# Redesigning a nanobody against an FBD domain-containing protein

The target was an FBD domain-containing protein from Solanoideae.

Target sequence: MILIIVFSSKLLSARIVPNGQPSTLNCLWHLYLDVNFSKMGQISNVLQLIESSPNLRKLRISVHHHGTSDNAEAILKYLDTPSCLEQPLDKLEHVAINSFSSSKTELLFVKLLLSHTPSLLKMCIDQLADIDVDIALELMRFPRASPRAELFYSRITL

Starting nanobody, numbered sequentially along the chain: QVQLVESGGGSVQAGGSLRLSCAASGNTSSIKVLGWFRQAPGKEREGVAALSSSGDSTYYADSVKGRFTVSLDNAKNTVYLQMNSLKPEDTALYYCAAMALRRSRTTGRLELVEYWGQGTQVTVSA

Computed backbone of the complex, before any changes:
């Protein structure tokens, strides 16, 4: 059975597990999220949702750029914390990130995913701005848990 | 398509030097990034040194700064890694890698796509 769930940025601001008890979403194979990486609560909810989905095979993130921003330094410190994603995502094979802006938080999130996805086959990163060779170099050098992973970095066509 | 072929690996004692070469062939004008990566047994692949094909940007891992030098010979389409003051910790399989522009057949978009060599072994004995 394939289950596809789409969460808006509004739903990601609400607690998915309101009583604080962890739950395992064994039926989630495909997850499609709209995430604002300037919001600590949305980032933490994404990571909690992904970690609670042990059978996840496909992750698609559309980066949302509107609204107020939380403290970027605090978000970066949180993402650099070992406990923010403790378990590897053993079945995740495909990641797509759309509307990428190459912010430090977005890059650190990509780095975190690459190091925790041992079965990853393909990561596609699409951005609005022109391809930036320095960003491409940075993405390429991130450590990868999957030696088979292929990275694609492109510009969204207007 | 781009093909990458490494050479120059081998065994050396600590303190020694090696020079790795990576010859690029095929659609080499599409290459925007070239570099060297390494993978030690039981560890993840890590970036060692890289440069943009224009020469405007370079990268060195902190562990190799001052000891390794990456360079590009545009006439030969060859990237080099000069490795000096080698340590046992430098023992790894060294890969040449590039990102090159192509137009996707499916979407028509310009994308940077990765190309990897087969790797060349470097072994540094104490």
């Amino acid at each position: 059975m394939i289950l596809i769930i789409v969460f808006s940025s509004k739903l990601l601001s609400a607690r998915i597990v309101p009583n604080g008890q962890p739950s395992t979403l064994n039926c989630l194979w495909h997850l499609y999220l709209d995430v604002n990486f300037s919001k600590m609560g949305q980032i933490s909810n994404v990571l909690q949702l992904i970690e609670s989905s042990p059978n996840l095979r496909k992750l698609r993130i559309s980066v949302h750029h509107h609204g107020t921003s939380d403290n970027a330094e605090a978000i970066l410190k949180y993402l650099d914390t070992p406990s923010c994603l403790e378990q590897p995502l053993d079945k995740l094979e495909h990641v797509a990130i759309n509307s990428f802006s190459s912010s430090k938080t977005e890059l650190l999130f990509v780095k975190l995913l690459l190091s925790h996805t041992p079965s990853l086959l393909k990561m596609c990163i699409d951005q609005l701005a022109d391809i930036d060779v320095d960003i491409a170099l940075e993405l390429m050098r991130f450590p990868r848990a999957s030696p088979r992973a292929e990275l694609f970095y492109s510009r969204i066509t207007l | 398509q781009v093909q990458l072929v490494e050479s120059g690996g081998g065994s050396v004692q600590a303190g020694g030097s090696l020079r790795l070469s990576c010859a690029a062939s095929g659609n080499t004008s599409s290459i925007k990034v070239l570099g060297w990566f390494r993978q030690a047994p039981g560890k993840e692949r890590e970036g060692v040194a890289a440069l943009s094909s224009s020469g405007d940007s370079t990268y060195y891992a902190d562990s190799v700064k001052g000891r390794f030098t990456v360079s590009l010979d545009n006439a030969k389409n060859t990237v080099y890694l000069q490795m000096n003051s080698l340590k046992p910790e430098d023992t790894a399989l060294y890969y040449c890698a590039a990102m090159a522009l192509r137009r996707s057949r499916t979407t028509g978009r310009l994308e940077l796509v990765e190309y990897w060599g087969q790797g060349t072994q470097v072994t540094v004995s104490a």

Every structure and every effect on binding described here was computed, not measured.

## CDR3 and the helix contacts

Round 1 made the replacements Val33→Asp, Ser52→Val and Glu114→Ala. Val33 had packed on the target's Leu137, Ser52 had grazed its Val133, and Glu114 had formed a salt bridge with its Arg144 while packing and hydrogen bonding against its Leu151. Computed binding went down sharply from the parent, the best design so far, and the variant could not be placed reliably. Losing the salt bridge and putting a charge beside a leucine may both have hurt.

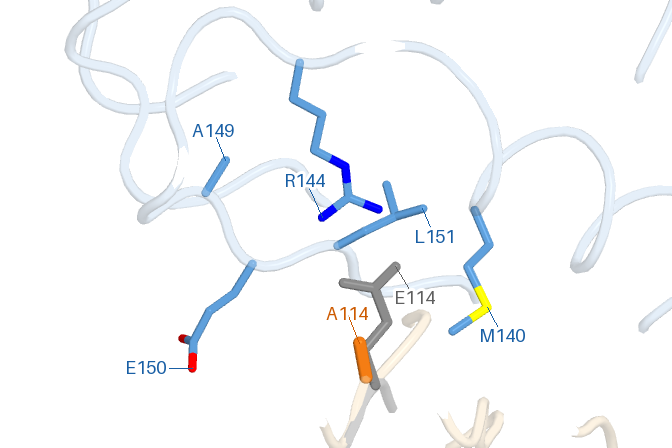
Glu114→Ala overlaid on the parent's pose near the target's Arg144 and Leu151, with the old side chain gray, the new one orange and target residues blue. The close-ups each come from a single predicted structure, whose polar contacts are dashed; some don't hold up in repeat predictions, and the text doesn't count them.

Round 2 combined Ala50→Lys, Leu110→Ala and Leu112→Lys. Ala50 had brushed the target's Leu137, and Leu110 its Ile131, Ser154 and Arg155. Leu112 had packed on the target's Ile131 and Tyr153, pairing backbones with the latter. The variant was predicted to bind far more weakly, with no dependable pose. Lysines probably suited these nonpolar surroundings poorly, since burying a charge is costly.

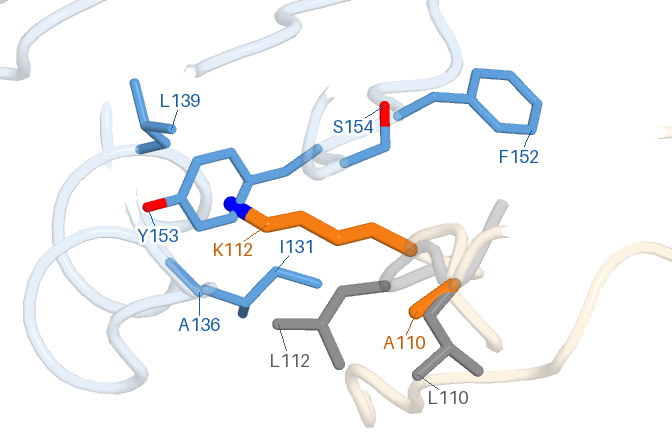
Leu112→Lys and Leu110→Ala overlaid on the parent's pose, beside the target's Ile131, Tyr153 and Ser154.

Round 3 tested Glu111→Gly alone, at a CDR3 residue that had packed on Ser154 in a target strand. Computed binding went up, and this design became the parent. Gly111 only skimmed the target's Ile131, Phe152, Tyr153 and Ser154, and the binder's Glu114 lost its hydrogen bond to the backbone of the target's Leu151. The contacts did not explain the gain; perhaps glycine's small size and flexibility let the loop settle more comfortably.

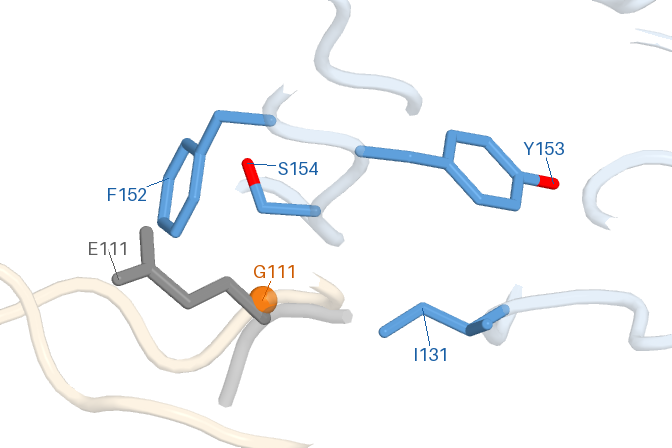
Glu111→Gly beside the target's Ile131, Phe152, Tyr153 and Ser154.

In round 4 came Thr106→Tyr, Gly111→Glu and Glu114→Asn. Thr106 had made no lasting contact, Gly111 had skimmed the strand, and Glu114 had held the target's Arg144 and Leu151. Predicted binding was much weaker. Tyr106 found no partner, Glu111 returned to the target's Ser154, and Asn114 packed and paired backbones with its Leu151 but made no salt bridge. Giving up both the glycine and the charge pair plausibly outweighed new packing by the binder's Val33 and Glu44.

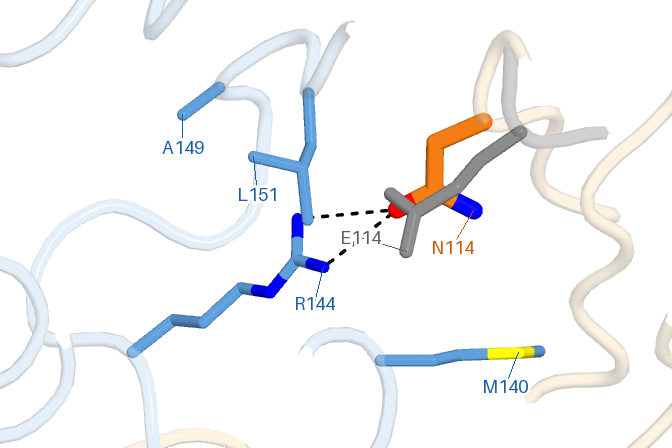
Glu114→Asn near the target's Met140, Arg144 and Leu151.

Round 5 introduced Tyr59→Glu in CDR2, where the tyrosine had packed on Arg141 in a target helix. The design was predicted to bind more weakly, although Glu59 kept some packing and added a salt bridge to that arginine. An exposed charge pair competes with water, and it was probably worth less here than a broad aromatic ring.

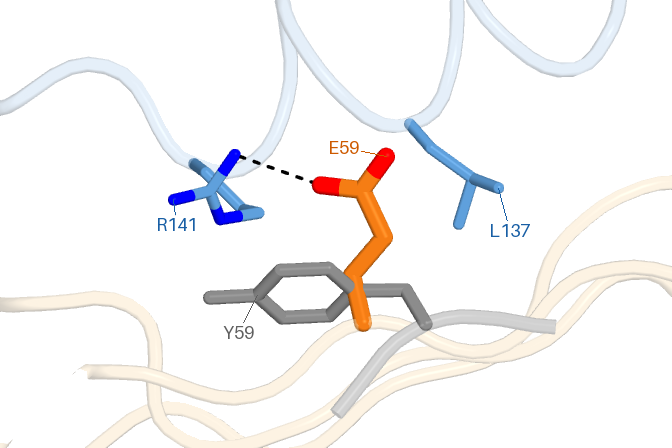
Tyr59→Glu beside the target's Leu137 and Arg141.

## Along the target's strand

Round 6 changed neighbouring residues with Gly111→Glu, Leu112→Ile and Val113→Thr. Gly111 had lightly touched the strand, Leu112 had rested on the target's Ile131 and Tyr153, and Val113 on its Phe152. Computed binding fell steeply, and no reliable complex emerged. Isoleucine branches closer to the backbone than leucine, and threonine is more polar than valine, so either may have disturbed the fit, on top of the loss of glycine.

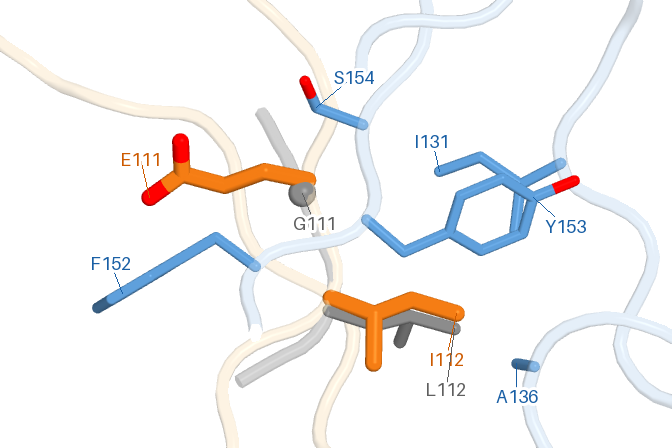
Leu112→Ile and Gly111→Glu near the target's Ile131, Phe152, Tyr153 and Ser154.

The replacements in round 7 were Ser57→Ile, Leu110→Phe and Glu114→Arg. Ser57 had hydrogen bonded to the target's Asp134, Leu110 had grazed its Ile131 and the strand, and Glu114 had paired with its Arg144. The prediction was for far weaker binding, with the pose uncertain. Arginine at 114 would face a like charge, and isoleucine could not replace the serine's hydrogen bond, so either could have contributed.

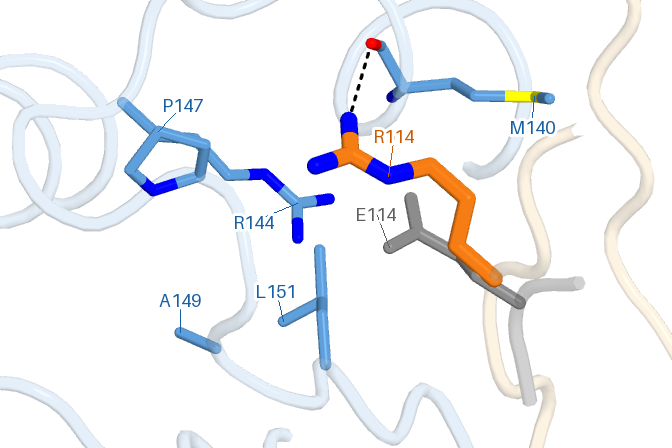
Glu114→Arg near the target's Arg144, Pro147 and Leu151.

Round 8 brought Thr106→Glu, Gly111→Glu and Glu114→Asp. Thr106 had lacked a steady partner, Gly111 had skimmed the strand, and Glu114 had engaged the target's Arg144 and Leu151. Computed binding went down a long way. Glu106 made no stable contact, Glu111 packed on the target's Phe152 and Ser154, and Asp114 kept the salt bridge but left its Leu151. The binder's Glu44 and Arg45 gained contacts with the target loop around Arg144. The pose may have shifted as the glycine was lost, but no single replacement could be blamed.

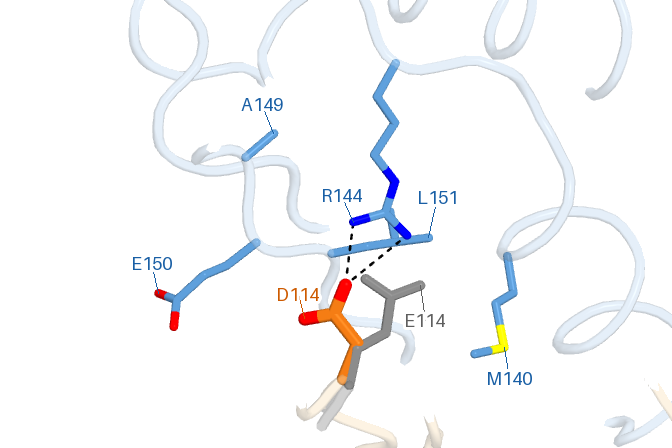
Glu114→Asp near the target's Arg144, Glu150 and Leu151.

Met99→Ser, Gly111→Arg and Glu114→Leu made up round 9. Met99 had packed on the target's Ala136, Met140 and Leu151, Gly111 had lain lightly along the strand, and Glu114 had bridged to its Arg144. This variant was predicted to bind much more weakly and had no well-defined position. It had probably given up too much at once: nonpolar packing, a flexible backbone and a charge pair.

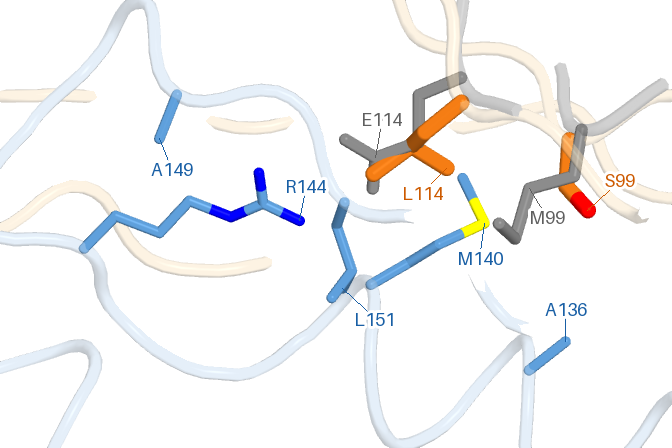
Glu114→Leu and Met99→Ser near the target's Ala136, Met140, Arg144 and Leu151.

Round 10 joined Ala98→Met, Leu110→Gln and Glu114→Val. Ala98 had brushed the target's Met140, Leu110 had grazed its Ile131 and the strand, and Glu114 had contacted its Arg144 and Leu151. Computed binding went down. Met98 and Gln110 remained marginal contacts, while Val114 packed on the target's Leu151 without a salt bridge. That loss was a likely cost, which new packing by the binder's Ala50 and Tyr59 on the target's Leu137 apparently did not repay.

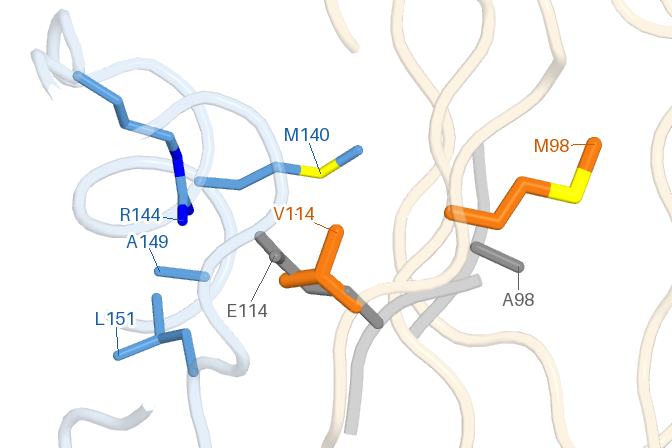
Glu114→Val and Ala98→Met near the target's Met140, Arg144 and Leu151.

Round 11 applied Arg102→Asn, Leu110→Lys and Leu112→Lys. Arg102 and Leu110 had only light contacts, both including the target's Phe152, whereas Leu112 had sat firmly on its Ile131 and Tyr153. Predicted binding dropped heavily, leaving no trustworthy pose. As in round 2, a lysine on this hydrophobic patch was a likely culprit, though it was never tested alone.

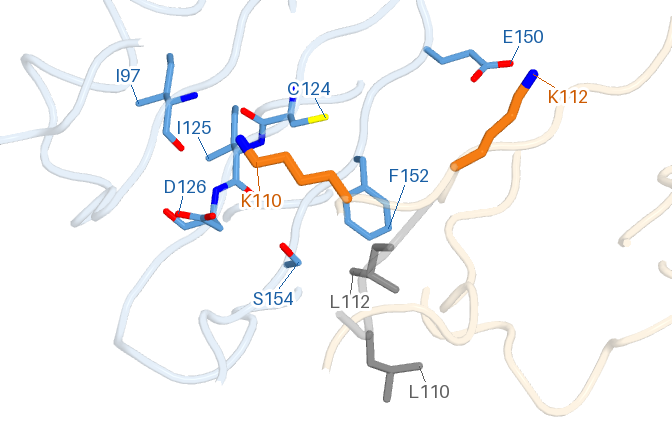
Leu112→Lys and Leu110→Lys overlaid on the parent's pose, with the target's Asp126, Glu150, Phe152 and Ser154.

## Charged partners: the target's Asp134 and Arg144

Round 12 tried Ser57→Arg, where the serine had hydrogen bonded to the target's Asp134. Computed binding was essentially unchanged, and the parent was kept. Arg57 formed a salt bridge with that aspartate, and the binder's Arg102 and Val113 picked up contacts with the target's Glu150. The cost of ordering a long side chain and stripping its water may have cancelled any benefit.

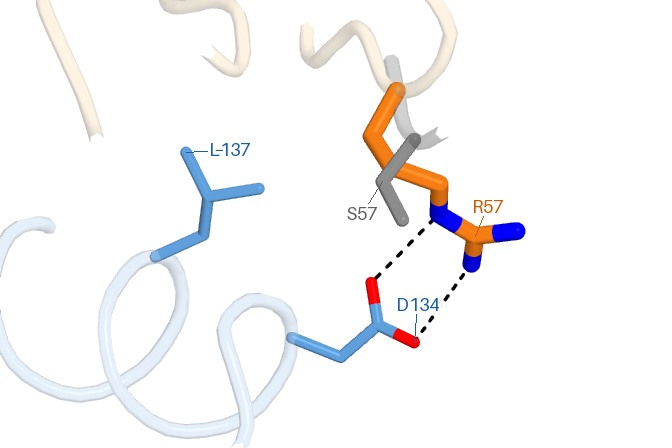
Ser57→Arg beside the target's Asp134 and Leu137.

Round 13 made the single replacement Glu114→Trp, at the residue that had bridged to the target's Arg144 and packed on its Leu151. The design was predicted to bind far more weakly. Trp114 packed on the target's Leu139, Met140 and Leu151, and the binder's Arg102 paired with the target's Glu150, but the bridge to Arg144 was gone. This suggested that the site valued a compact negative charge over hydrophobic bulk.

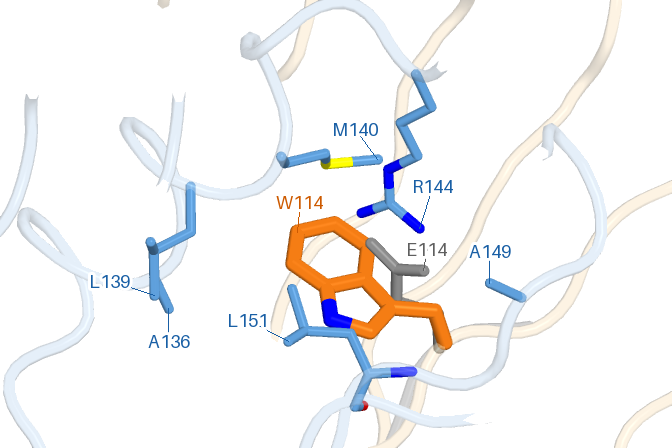
Glu114→Trp among the target's Leu139, Met140, Arg144 and Leu151.

Round 14 combined Ala98→Leu, Val113→Leu and Glu114→Asp. Ala98 had grazed the target's Met140, Val113 had packed on its Phe152, and Glu114 had held its Arg144 and Leu151. The variant was predicted to bind more tightly and became the parent. Leu98 remained a light contact, but Leu113 reached the target's Glu150 as well as Phe152, and the binder's Glu44 packed on the target's Pro143. Asp114 kept the salt bridge and packing, and hydrogen bonded to the backbone of the target's Leu151 through both side chain and backbone. A closer fit to the strand was the likely benefit, though round 8 had shown that aspartate did not ensure a gain.

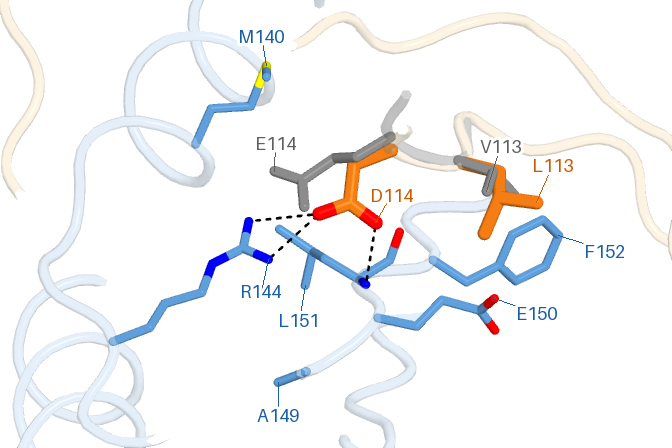
Glu114→Asp and Val113→Leu with the target's Arg144, Glu150, Leu151 and Phe152.

Round 15 tested Asp114→Gln, at the aspartate that had linked the target's Arg144 and Leu151. Computed binding went down. Gln114 kept the backbone pairing but lost the other contacts with Leu151, and offered Arg144 only a hydrogen bond. The binder's Glu44 gained packing on the target's Ser115, and its Arg45 no longer sat close to the target's like-charged Arg144. A neutral amide nevertheless seemed a poor substitute for the carboxylate.

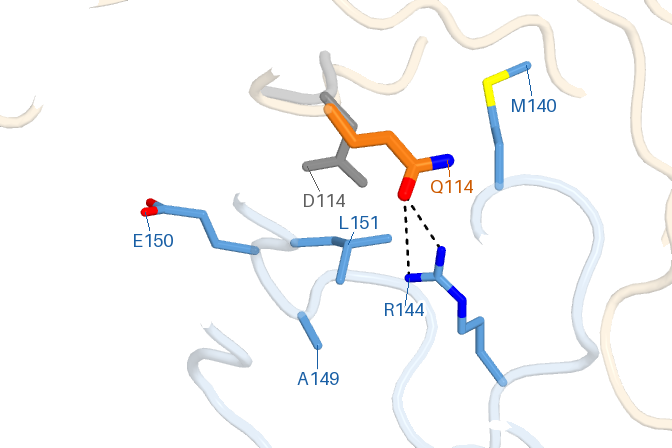
Asp114→Gln near the target's Arg144 and Leu151.

## The CDR loops against helix and strand

Round 16 introduced Ser57→Lys, Tyr59→Pro and Gly111→Pro. Ser57 had bonded to the target's Asp134, Tyr59 had packed on its Arg141, and Gly111 had skimmed the strand. Much weaker binding was predicted, with no convincing pose. Proline restricts the backbone and lacks an amide hydrogen, so it may have distorted either CDR2 or CDR3, besides removing the tyrosine's ring.

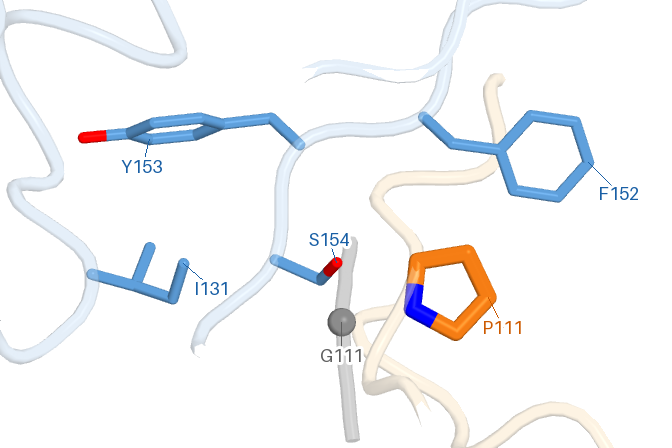
Gly111→Pro beside the target's Ile131, Phe152, Tyr153 and Ser154.

Round 17 consisted of Gly111→Glu, Leu113→Val and Asp114→Glu. Gly111 had grazed the strand, Leu113 had covered the target's Glu150 and Phe152, and Asp114 had gripped its Arg144 and Leu151. Computed binding went down. Glu111 packed on the target's Ser154, Val113 no longer reached its Glu150, and Glu114 kept the salt bridge but lost the backbone pairing with its Leu151. Only Leu98 now distinguished the variant from the start, suggesting that it could not sustain the gains by itself.

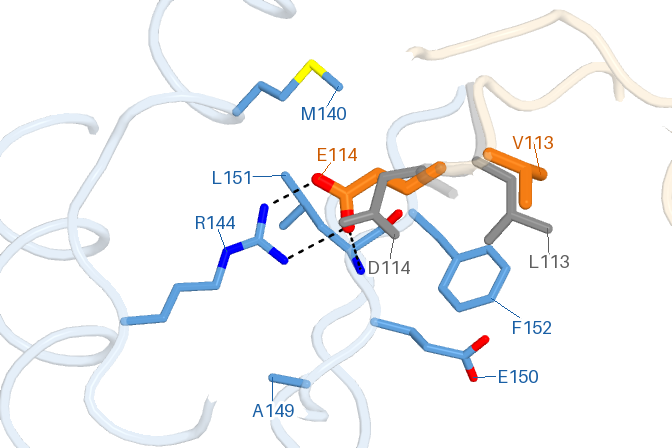
Asp114→Glu and Leu113→Val with the target's Arg144, Glu150, Leu151 and Phe152.

Round 18 made Val33→Ile, Asp56→Gly and Arg105→Pro. Val33 had packed on the target's Leu137 and Met140, while the other two had no lasting contacts. The design was predicted to bind more tightly and was carried forward. Ile33 packed on the target's Val133, Ala136 and Leu137, and the binder's Ala50 also settled on Leu137. Better filling of this helix face was a plausible reason, although Gly56 and Pro105, still without steady partners, may have helped by shaping their loops.

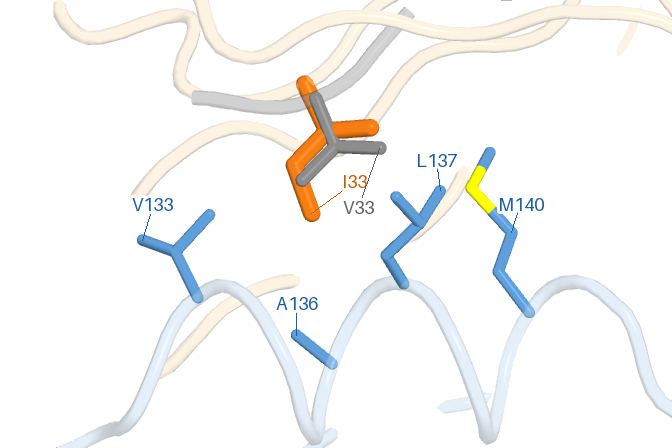
Val33→Ile against the target's Val133, Ala136, Leu137 and Met140.

## What the predictions favor

The round 18 design was the best overall, with a confidently modelled interface and far tighter predicted binding than the start. It carried Val33→Ile, Asp56→Gly, Ala98→Leu, Arg105→Pro, Glu111→Gly, Val113→Leu and Glu114→Asp.

Final sequence: QVQLVESGGGSVQAGGSLRLSCAASGNTSSIKILGWFRQAPGKEREGVAALSSSGGSTYYADSVKGRFTVSLDNAKNTVYLQMNSLKPEDTALYYCALMALRRSPTTGRLGLLDYWGQGTQVTVSA

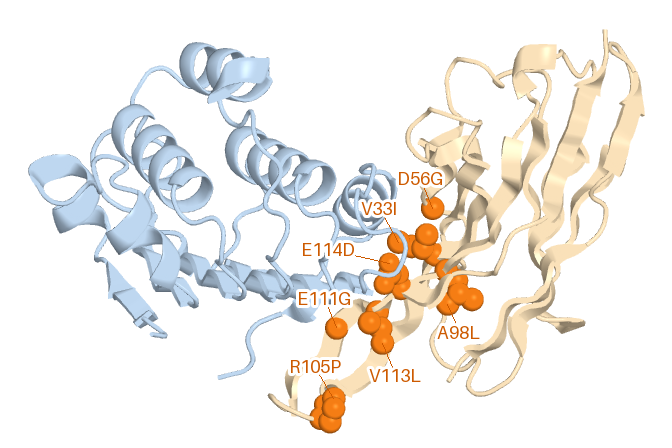
The final complex, with the target pale blue, the binder pale orange and side chains that differ from the start as orange spheres.

On the target's helix, the predictions favored nonpolar binder side chains: Ile33, Ala50 and Met99 over the face formed by Val133, Ala136, Leu137 and Met140, with aromatic Phe37 and Tyr59 against the target's Arg141. The binder's Ser57 was enough for the target's Asp134.

Along the target's strand, they favored glycine at binder position 111, then leucines at 112 and 113 to cover the target's Ile131 and Phe152. Position 114 called for an acid, aspartate in the best design, to pair with the target's Arg144 while bonding to the backbone of its Leu151. The binder's Arg109 also paired with the target's Asp126, though it was never varied.

The predictions argued against a neutral, bulky or positive residue at 114 and against trading the ring at 59 for a salt bridge. Less certainly, because these came only in combinations, they disfavored charges at 33, 50 or 112, a small polar residue at 99, and proline at 59 or 111.